# Editing a nanobody against the bacterial S23 ribosomal protein

The target was the bacterial S23 ribosomal protein, possibly a single domain of it.

Target sequence: MYGSFEDLEVWKQCRVLRQMIFILVKKFPTSEKFTLTDQILRSSRSPCANIAEGHGRFHYQQNSNFCRIARGSLTETLNHLSDALDCEYIANEEFLIHKDHILHCIKILNGYILYLKKKKDSDD

Starting nanobody: EVQLVESGGGLVQPGRSLTLSCAASGFIISDNLMGWYRQAPGKQRELVAAIINDYTLYADSVKGRFTISRDNAKNSIYLQMNSLRPEDTALYYCAAADEERDTDYWGQGTQVTVSS

Predicted structure:
């Protein structure tokens, strides 16, 4: 394994999402501090953490397993955004810009998972 | 002390252009998300454009018309707004994420008014 996880395009794009959500939640009401705000901050931070941990493993399958956890957290973040939209904390256009970036992250992550599968198969 | 200072707003006719500037002090903009947000009367503040390193993203309503950029030497970001429409009328804010200090920074805003 060479290069830092910081060089991975998927990690960079998930970091963009993480910082978008960090700013977004500041307009959520304080009544959500320990609920929706806490939930979306956790789910939006998890992809970067899991991608980094998977990158640090010696086995392509273990890396892929962490990437699948990251993908689940991306869809969870989209669900929390839908909750924020339903509560009218965010406008529809703001929801769509965040949703579109989540889908972009998932597309890149799916490509990375496929790459890891091909590497595992060729090493066997 | 961190300051974000916006400038470049004004009253313009539809179809014209403006360039907004945001100068940061006490904060290095390099690895942090910087963005332009706007708030029209009676509406929520919403993200217009954001930049982190070389990656940019835009709200659908401004794609193809607005361009965000940055100049690390001047510690500044810009928003080039072309083909302005009356619905772009809003108070435009510059903002930055600072995850390490668990805070965000906001400027006071610069007014853009697009009318005949």

Nothing was measured in the lab, so every structure and outcome here is a computed prediction.

## CDR3 and CDR2 along the target's Val16 to Phe22 stretch

The first mutant carried E99F in the nanobody's CDR3 (numbering is sequential along each chain), and it came out far behind in the prediction. Glu99 had formed a salt bridge with target Arg18, hydrogen-bonded to target Gln19, and rested against both of them and Phe22. With phenylalanine there, no reliable binding pose emerged. An aromatic ring can replace neither polar bond, which probably mattered more than anything it could offer the target's Phe22.

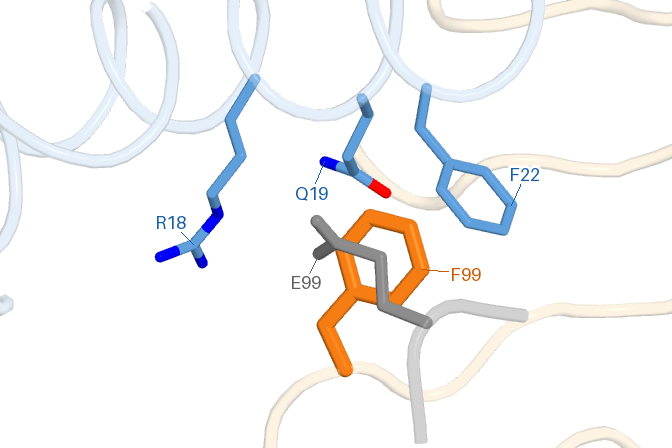
The E99F edit, with the old side chain in gray, the new one in orange, and target Arg18, Gln19 and Phe22 in blue. Dashes in these pictures mark polar contacts in a single prediction; the text follows the consensus of the predictions, so the two can differ.

With N32K in CDR1 together with E99V, predicted binding was much weaker. The binder's Asn32 had only grazed target Gln19, whereas valine at 99 again removed the carboxylate that paired with target Arg18. The nanobody could not be placed with confidence. Losing that charge was the likelier cause, although Lys32 may have contributed.

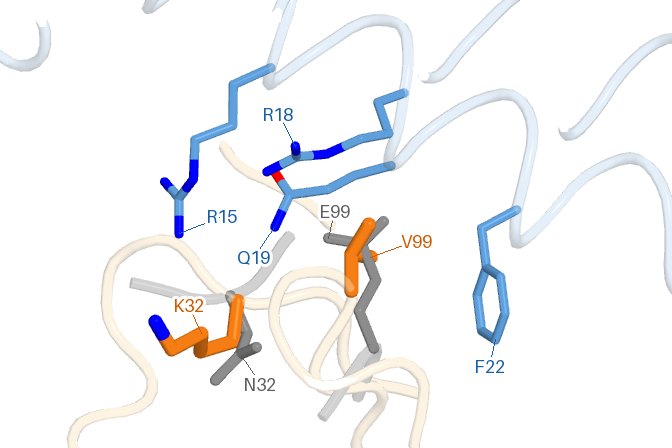
E99V and N32K beside target Arg15, Arg18, Gln19 and Phe22.

I52E, in CDR2, underperformed badly in silico. Ile52 had made a hydrophobic contact with target Val16, and the glutamate version gave no dependable pose. Pressing a carboxylate against valine strips away its water without supplying a polar partner, which was a plausible reason for the drop.

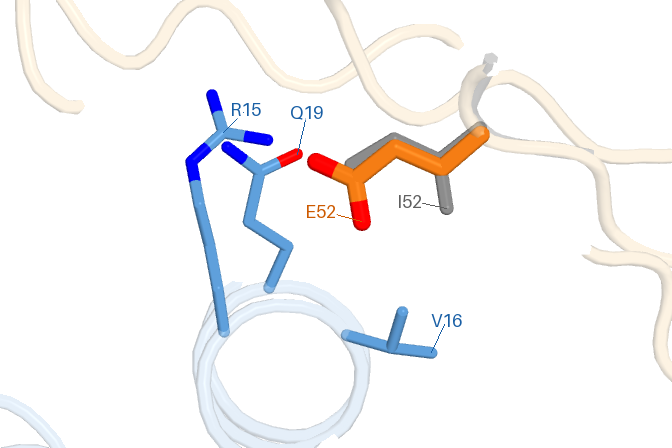
I52E laid onto the parent sequence's pose, near target Arg15, Val16 and Gln19.

Combining I52E with D102I in CDR3 also decreased predicted affinity sharply. The binder's Asp102 had been at the fringe of target Phe22 and Lys26, and once more the complex had no convincing arrangement. Since I52E alone had done the same, this showed little about Ile102 beyond its failure to compensate.

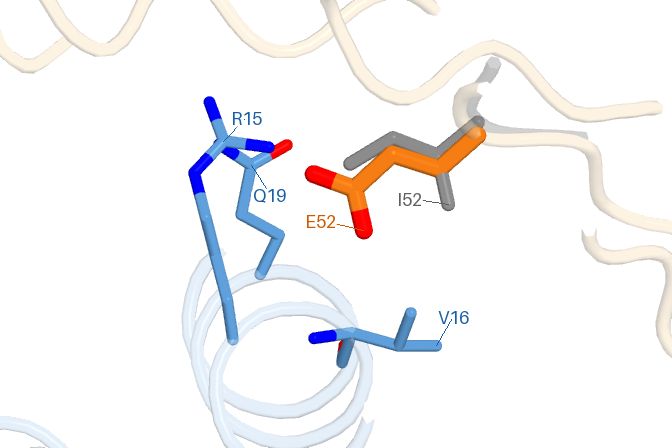
The I52E edit of the double mutant, overlaid on the parent sequence's pose with target Arg15, Val16 and Gln19.

The mutant with Y58W in CDR2 and D102K came out behind in the prediction. Tryptophan at 58 only brushed target Ile97, as tyrosine had. Lys102 stayed in slight contact with target Phe22 but no longer reached Lys26. Repulsion between the two lysines was a reasonable explanation, though the edits were not tested separately.

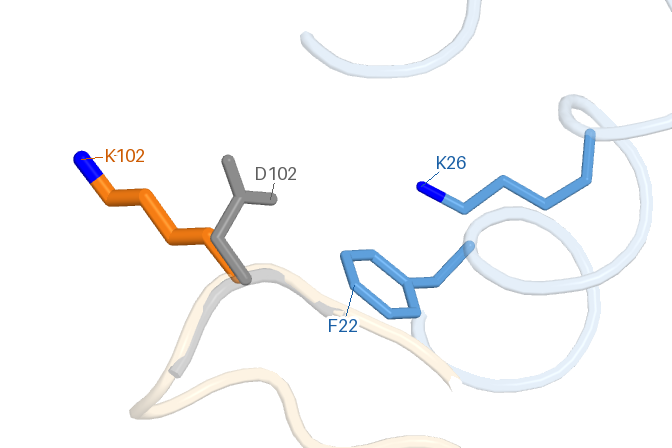
D102K next to target Phe22 and Lys26.

## The loops facing target Met20, Ile23 and His101

N32Y with L33I, both in CDR1, was predicted to diminish binding greatly. The binder's Leu33 had lain against target Gln19 and Met20 while its backbone hydrogen-bonded to Gln19. The mutant yielded no trustworthy pose. Isoleucine is just as hydrophobic but branches closer to the backbone, so it may have disturbed that fit. The bulky tyrosine next door could also have been responsible.

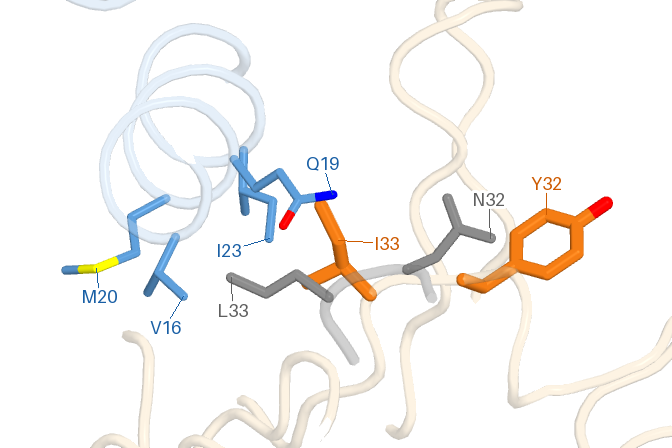
L33I and N32Y with target Val16, Gln19, Met20 and Ile23.

Two CDR2 edits, Y55G and Y58R, left predicted binding far weaker. Tyr55 had covered target Gln13, Val16 and His101 and hydrogen-bonded to the histidine, while Tyr58 had hardly reached target Ile97. No well-defined complex was predicted. Glycine removes the whole side chain and loosens the backbone, making it the stronger suspect, but an effect of Arg58 could not be excluded.

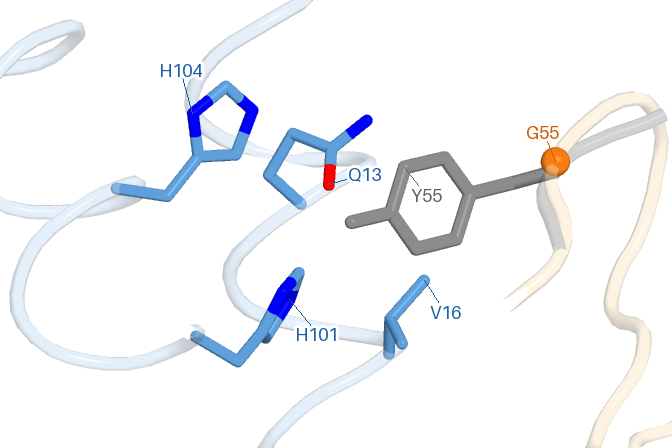
Y55G superimposed on the parent sequence's pose, with target Gln13, Val16, His101 and His104.

A97I, in CDR3, fell far behind the parent sequence in the prediction. Isoleucine touched the same target residues as alanine, Phe22 and Ile23, but hydrogen bonds vanished elsewhere. The backbones of binder Leu33 and Leu47 lost their bonds to target Gln19 and Glu94, respectively, and binder Gln44 lost its bond to the backbone of target Glu88. The larger side chain probably acted as a wedge, shifting the nanobody enough to disturb even its framework contacts.

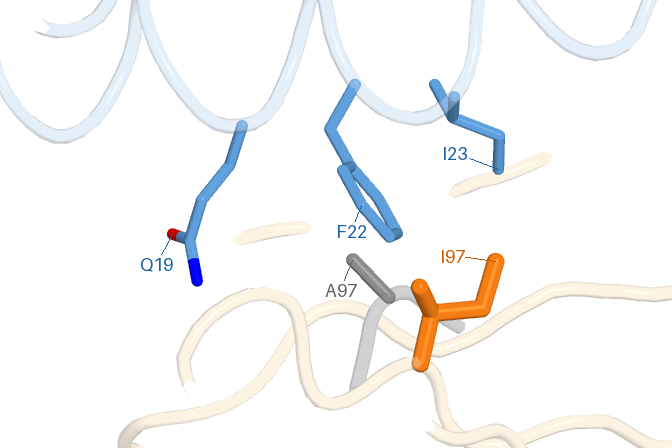
A97I against target Gln19, Phe22 and Ile23.

L57V, in CDR2, increased predicted affinity, and this mutant became the parent sequence. Valine kept leucine's contacts with target Met20 and Ile97 and added His101. The binder's Tyr55 moved off that histidine, coming to rest on target Glu9 and Lys12 and hydrogen-bonding to Glu9. A backbone hydrogen bond from binder Asp60 to target Glu93 was lost. The shorter hydrophobic side chain may have let CDR2 settle more comfortably across the target's helices.

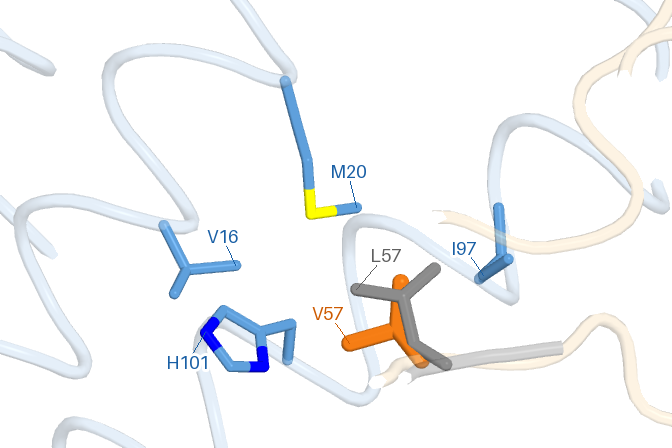
L57V among target Val16, Met20, Ile97 and His101.

## CDR3 near target Lys26, and the contacts around Gln19

The CDR3 pair T103K and D104A outperformed the parent sequence in silico, and both edits were carried forward. Ala104 lay against target Lys26 as aspartate had. Lys103 skimmed target Phe22 and Lys26, where threonine had skimmed only Phe22, and binder Ala97 gained a contact with target Gln19. A smaller residue at 104 may have let the loop sit closer, but these modest changes did not show which edit helped.

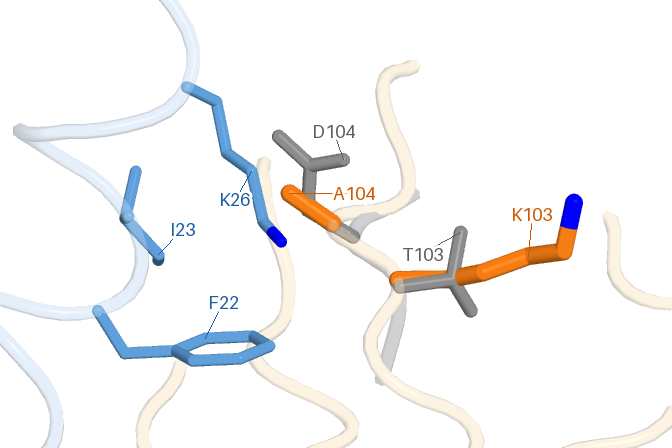
D104A and T103K near target Phe22, Ile23 and Lys26.

Predicted affinity decreased steeply with N32H and L33W. His32 remained marginal to the interface, while Trp33 kept leucine's contacts with target Gln19 and Met20 and also reached Ile23. Elsewhere, binder Gln44 lost a hydrogen bond to target Lys27, binder Leu47 lost its backbone bond to target Glu94, and binder Val57 came off target Ile97. The pattern resembled A97I, suggesting that bulk in the middle of the interface pried other contacts apart, though the tryptophan was not tested alone.

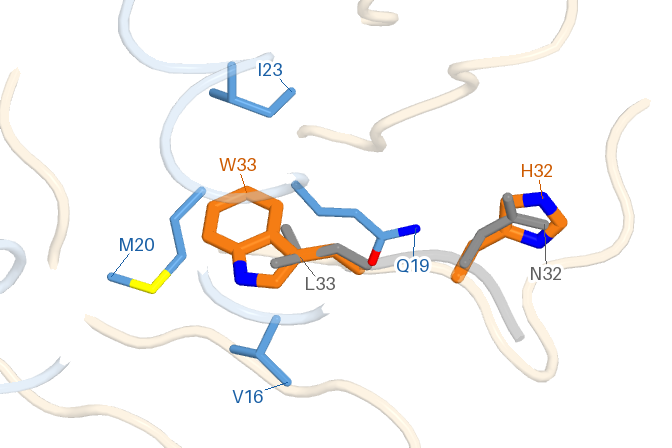
L33W and N32H facing target Val16, Gln19, Met20 and Ile23.

D102L on its own was predicted to diminish binding. In the parent sequence as it now stood, Asp102 held target Lys26 through both a salt bridge and a backbone hydrogen bond. Leucine made neither and had only glancing contact with target Phe22 and Lys26. As a single edit, this was good evidence that an acid suited the position better than a hydrophobic side chain.

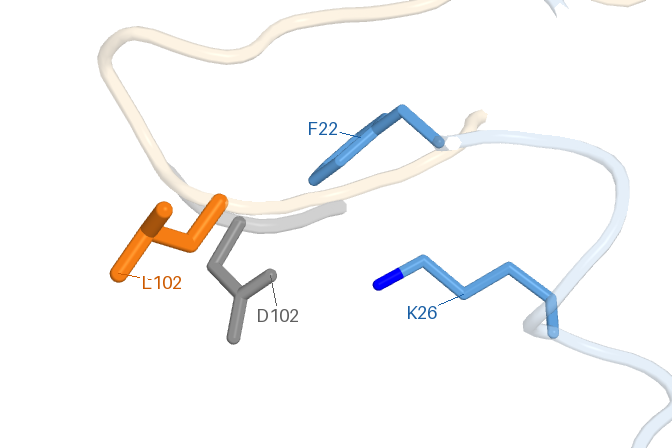
D102L beside target Phe22 and Lys26.

The next mutant combined the reversion V57L with E99D, and its predicted binding was much weaker. Leu57 touched target Met20 but not Ile97 or His101. Asp99 kept the bonds to target Arg18 and Gln19 and added a salt bridge to Arg15, yet it no longer packed against Arg18 or Phe22.

The changes spread further. Binder Ala97 also left target Phe22, binder Gln44 lost its bond to target Lys27, and binder Asp102 swapped target Lys26 for target Arg45. A new hydrogen bond from binder Asn32 to target Gln19 did not compensate. The shorter acid may have pulled CDR3 out of position, but undoing the helpful Val57 probably cost something too.

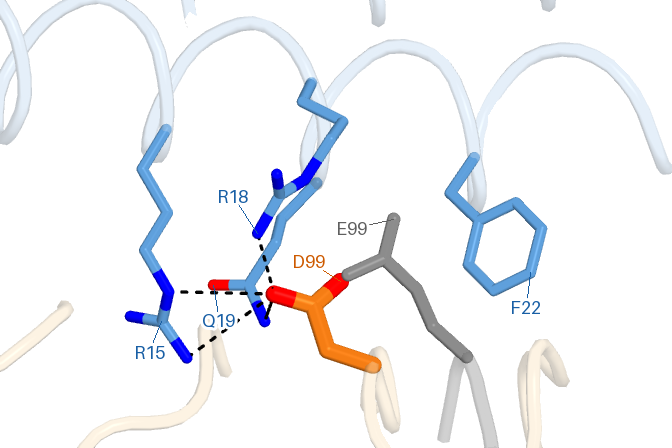
E99D with target Arg15, Arg18, Gln19 and Phe22.

## The edges of the site, at target Glu9 and Lys26

N32I with Y55F underperformed in silico. Phe55 retained the contacts with target Glu9, Lys12, Gln13 and Val16, but had no hydroxyl to bond with Glu9. Ile32 scarcely met target Gln19, and binder Asp31 gained a salt bridge to target Arg15. The cost could have come from leaving an aromatic ring against Glu9 without that bond, or from making position 32 hydrophobic. The contacts did not settle which.

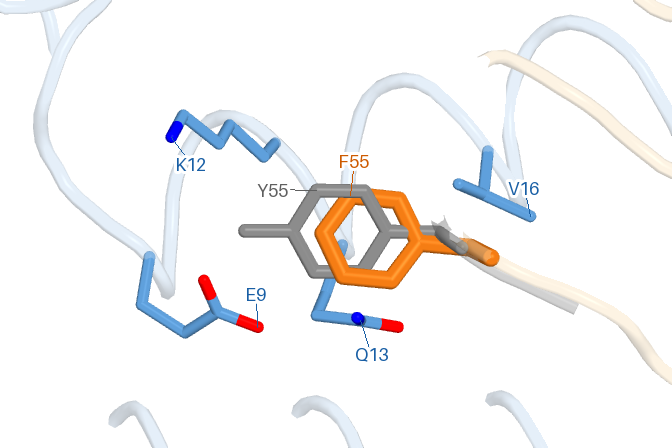
Y55F alongside target Glu9, Lys12, Gln13 and Val16.

When D31A in CDR1 was paired with D102F, predicted affinity decreased. Ala31 preserved the hydrogen bond to target Arg15, since that bond used the binder's backbone. Phe102 leaned on target Phe22 but gave up the salt bridge and backbone bond to Lys26. In line with D102L, a hydrophobic contact seemed a poor trade for the charge pair, although removing Asp31 may also have mattered.

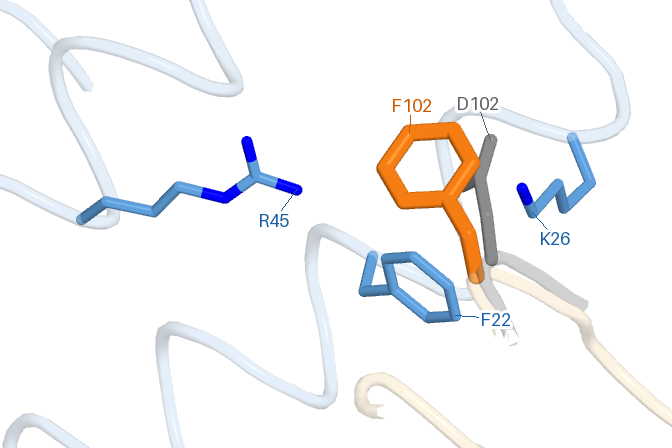
D102F near target Phe22, Lys26 and Arg45.

A104W put the nanobody far behind in the prediction. Tryptophan still lay against target Lys26, but that lysine's salt bridge with binder Asp102 broke. The indole probably crowded this corner of CDR3. The drop was larger than for D102L, so the lost salt bridge was unlikely to be the whole explanation.

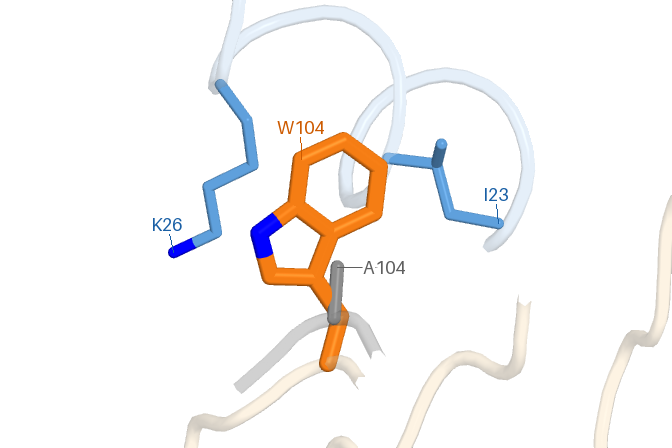
A104W next to target Ile23 and Lys26.

## CDR2 against target Lys12 to Val16

Together, I52L and Y55I were predicted to boost binding, and both entered the parent sequence. Leu52 kept the contact with target Val16 and extended to Arg15. Ile55 covered target Lys12, Gln13 and Val16 without touching Glu9, so the tyrosine's hydrogen bond was dispensable in this setting. Binder Asp31 gained a salt bridge with target Arg15, while binder Ala97 lost contact with target Gln19. The two aliphatic side chains may have fitted the helix better, including the nonpolar stems of its lysine and arginine, but neither edit could be credited alone.

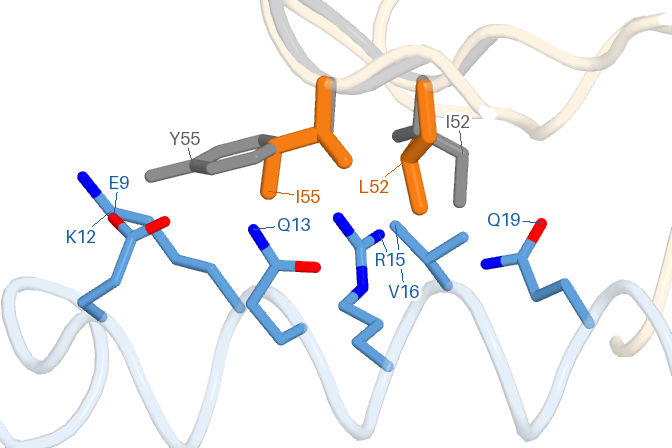
Y55I and I52L with target Glu9, Lys12, Gln13, Arg15, Val16 and Gln19.

L52A with the reversion I55Y gave weaker predicted binding. Ala52 lost the contact with target Arg15 and only just reached Val16 and Gln19. Tyr55 recovered its hydrogen bond to target Glu9, while binder Glu99 stopped packing against target Gln19. Alanine was probably too small to cover the target's Val16, although the returning tyrosine may have shared the blame.

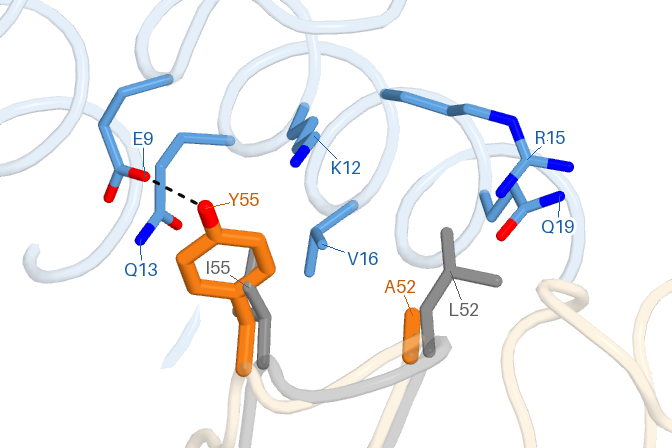
I55Y and L52A with target Glu9, Lys12, Gln13, Arg15, Val16 and Gln19.

## The interface as a whole

The best design carried I52L, Y55I, L57V, T103K and D104A. It came out far ahead of the starting nanobody in the prediction, with a confidently modelled interface.

Final nanobody: EVQLVESGGGLVQPGRSLTLSCAASGFIISDNLMGWYRQAPGKQRELVAAILNDITVYADSVKGRFTISRDNAKNSIYLQMNSLRPEDTALYYCAAADEERDKAYWGQGTQVTVSS

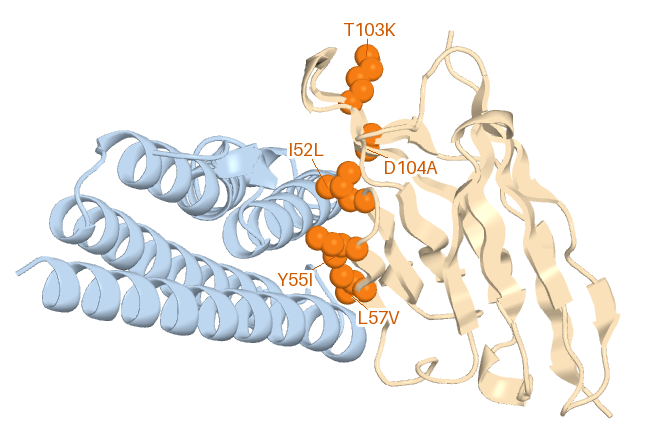
The final complex, with the target in pale blue, the binder in pale orange, and side chains that differ from the start as orange spheres.

The predictions favored compact hydrophobic side chains over the target's Val16, Met20, Phe22, Ile23 and Ile97. On the binder, that meant Leu33, Leu52, Ile55 and Val57, with small residues at 97 and 104. The unedited framework took part too: Tyr37 and Trp106 met target Ile23, while Gln44, Arg45 and Leu47 supplied hydrogen bonds to target Lys27, Glu88, Ala91 and Glu94.

Around that core, the predictions favored acids facing the target's basic residues. The best supported were binder Glu99 at target Arg18 and binder Asp102 at target Lys26, with weaker evidence for binder Asp31 at target Arg15. They disfavored an acid at 52, hydrophobic replacements at 99 or 102, and added bulk at 97, 104 and probably 33, where a larger side chain kept its own contacts while bonds elsewhere were lost.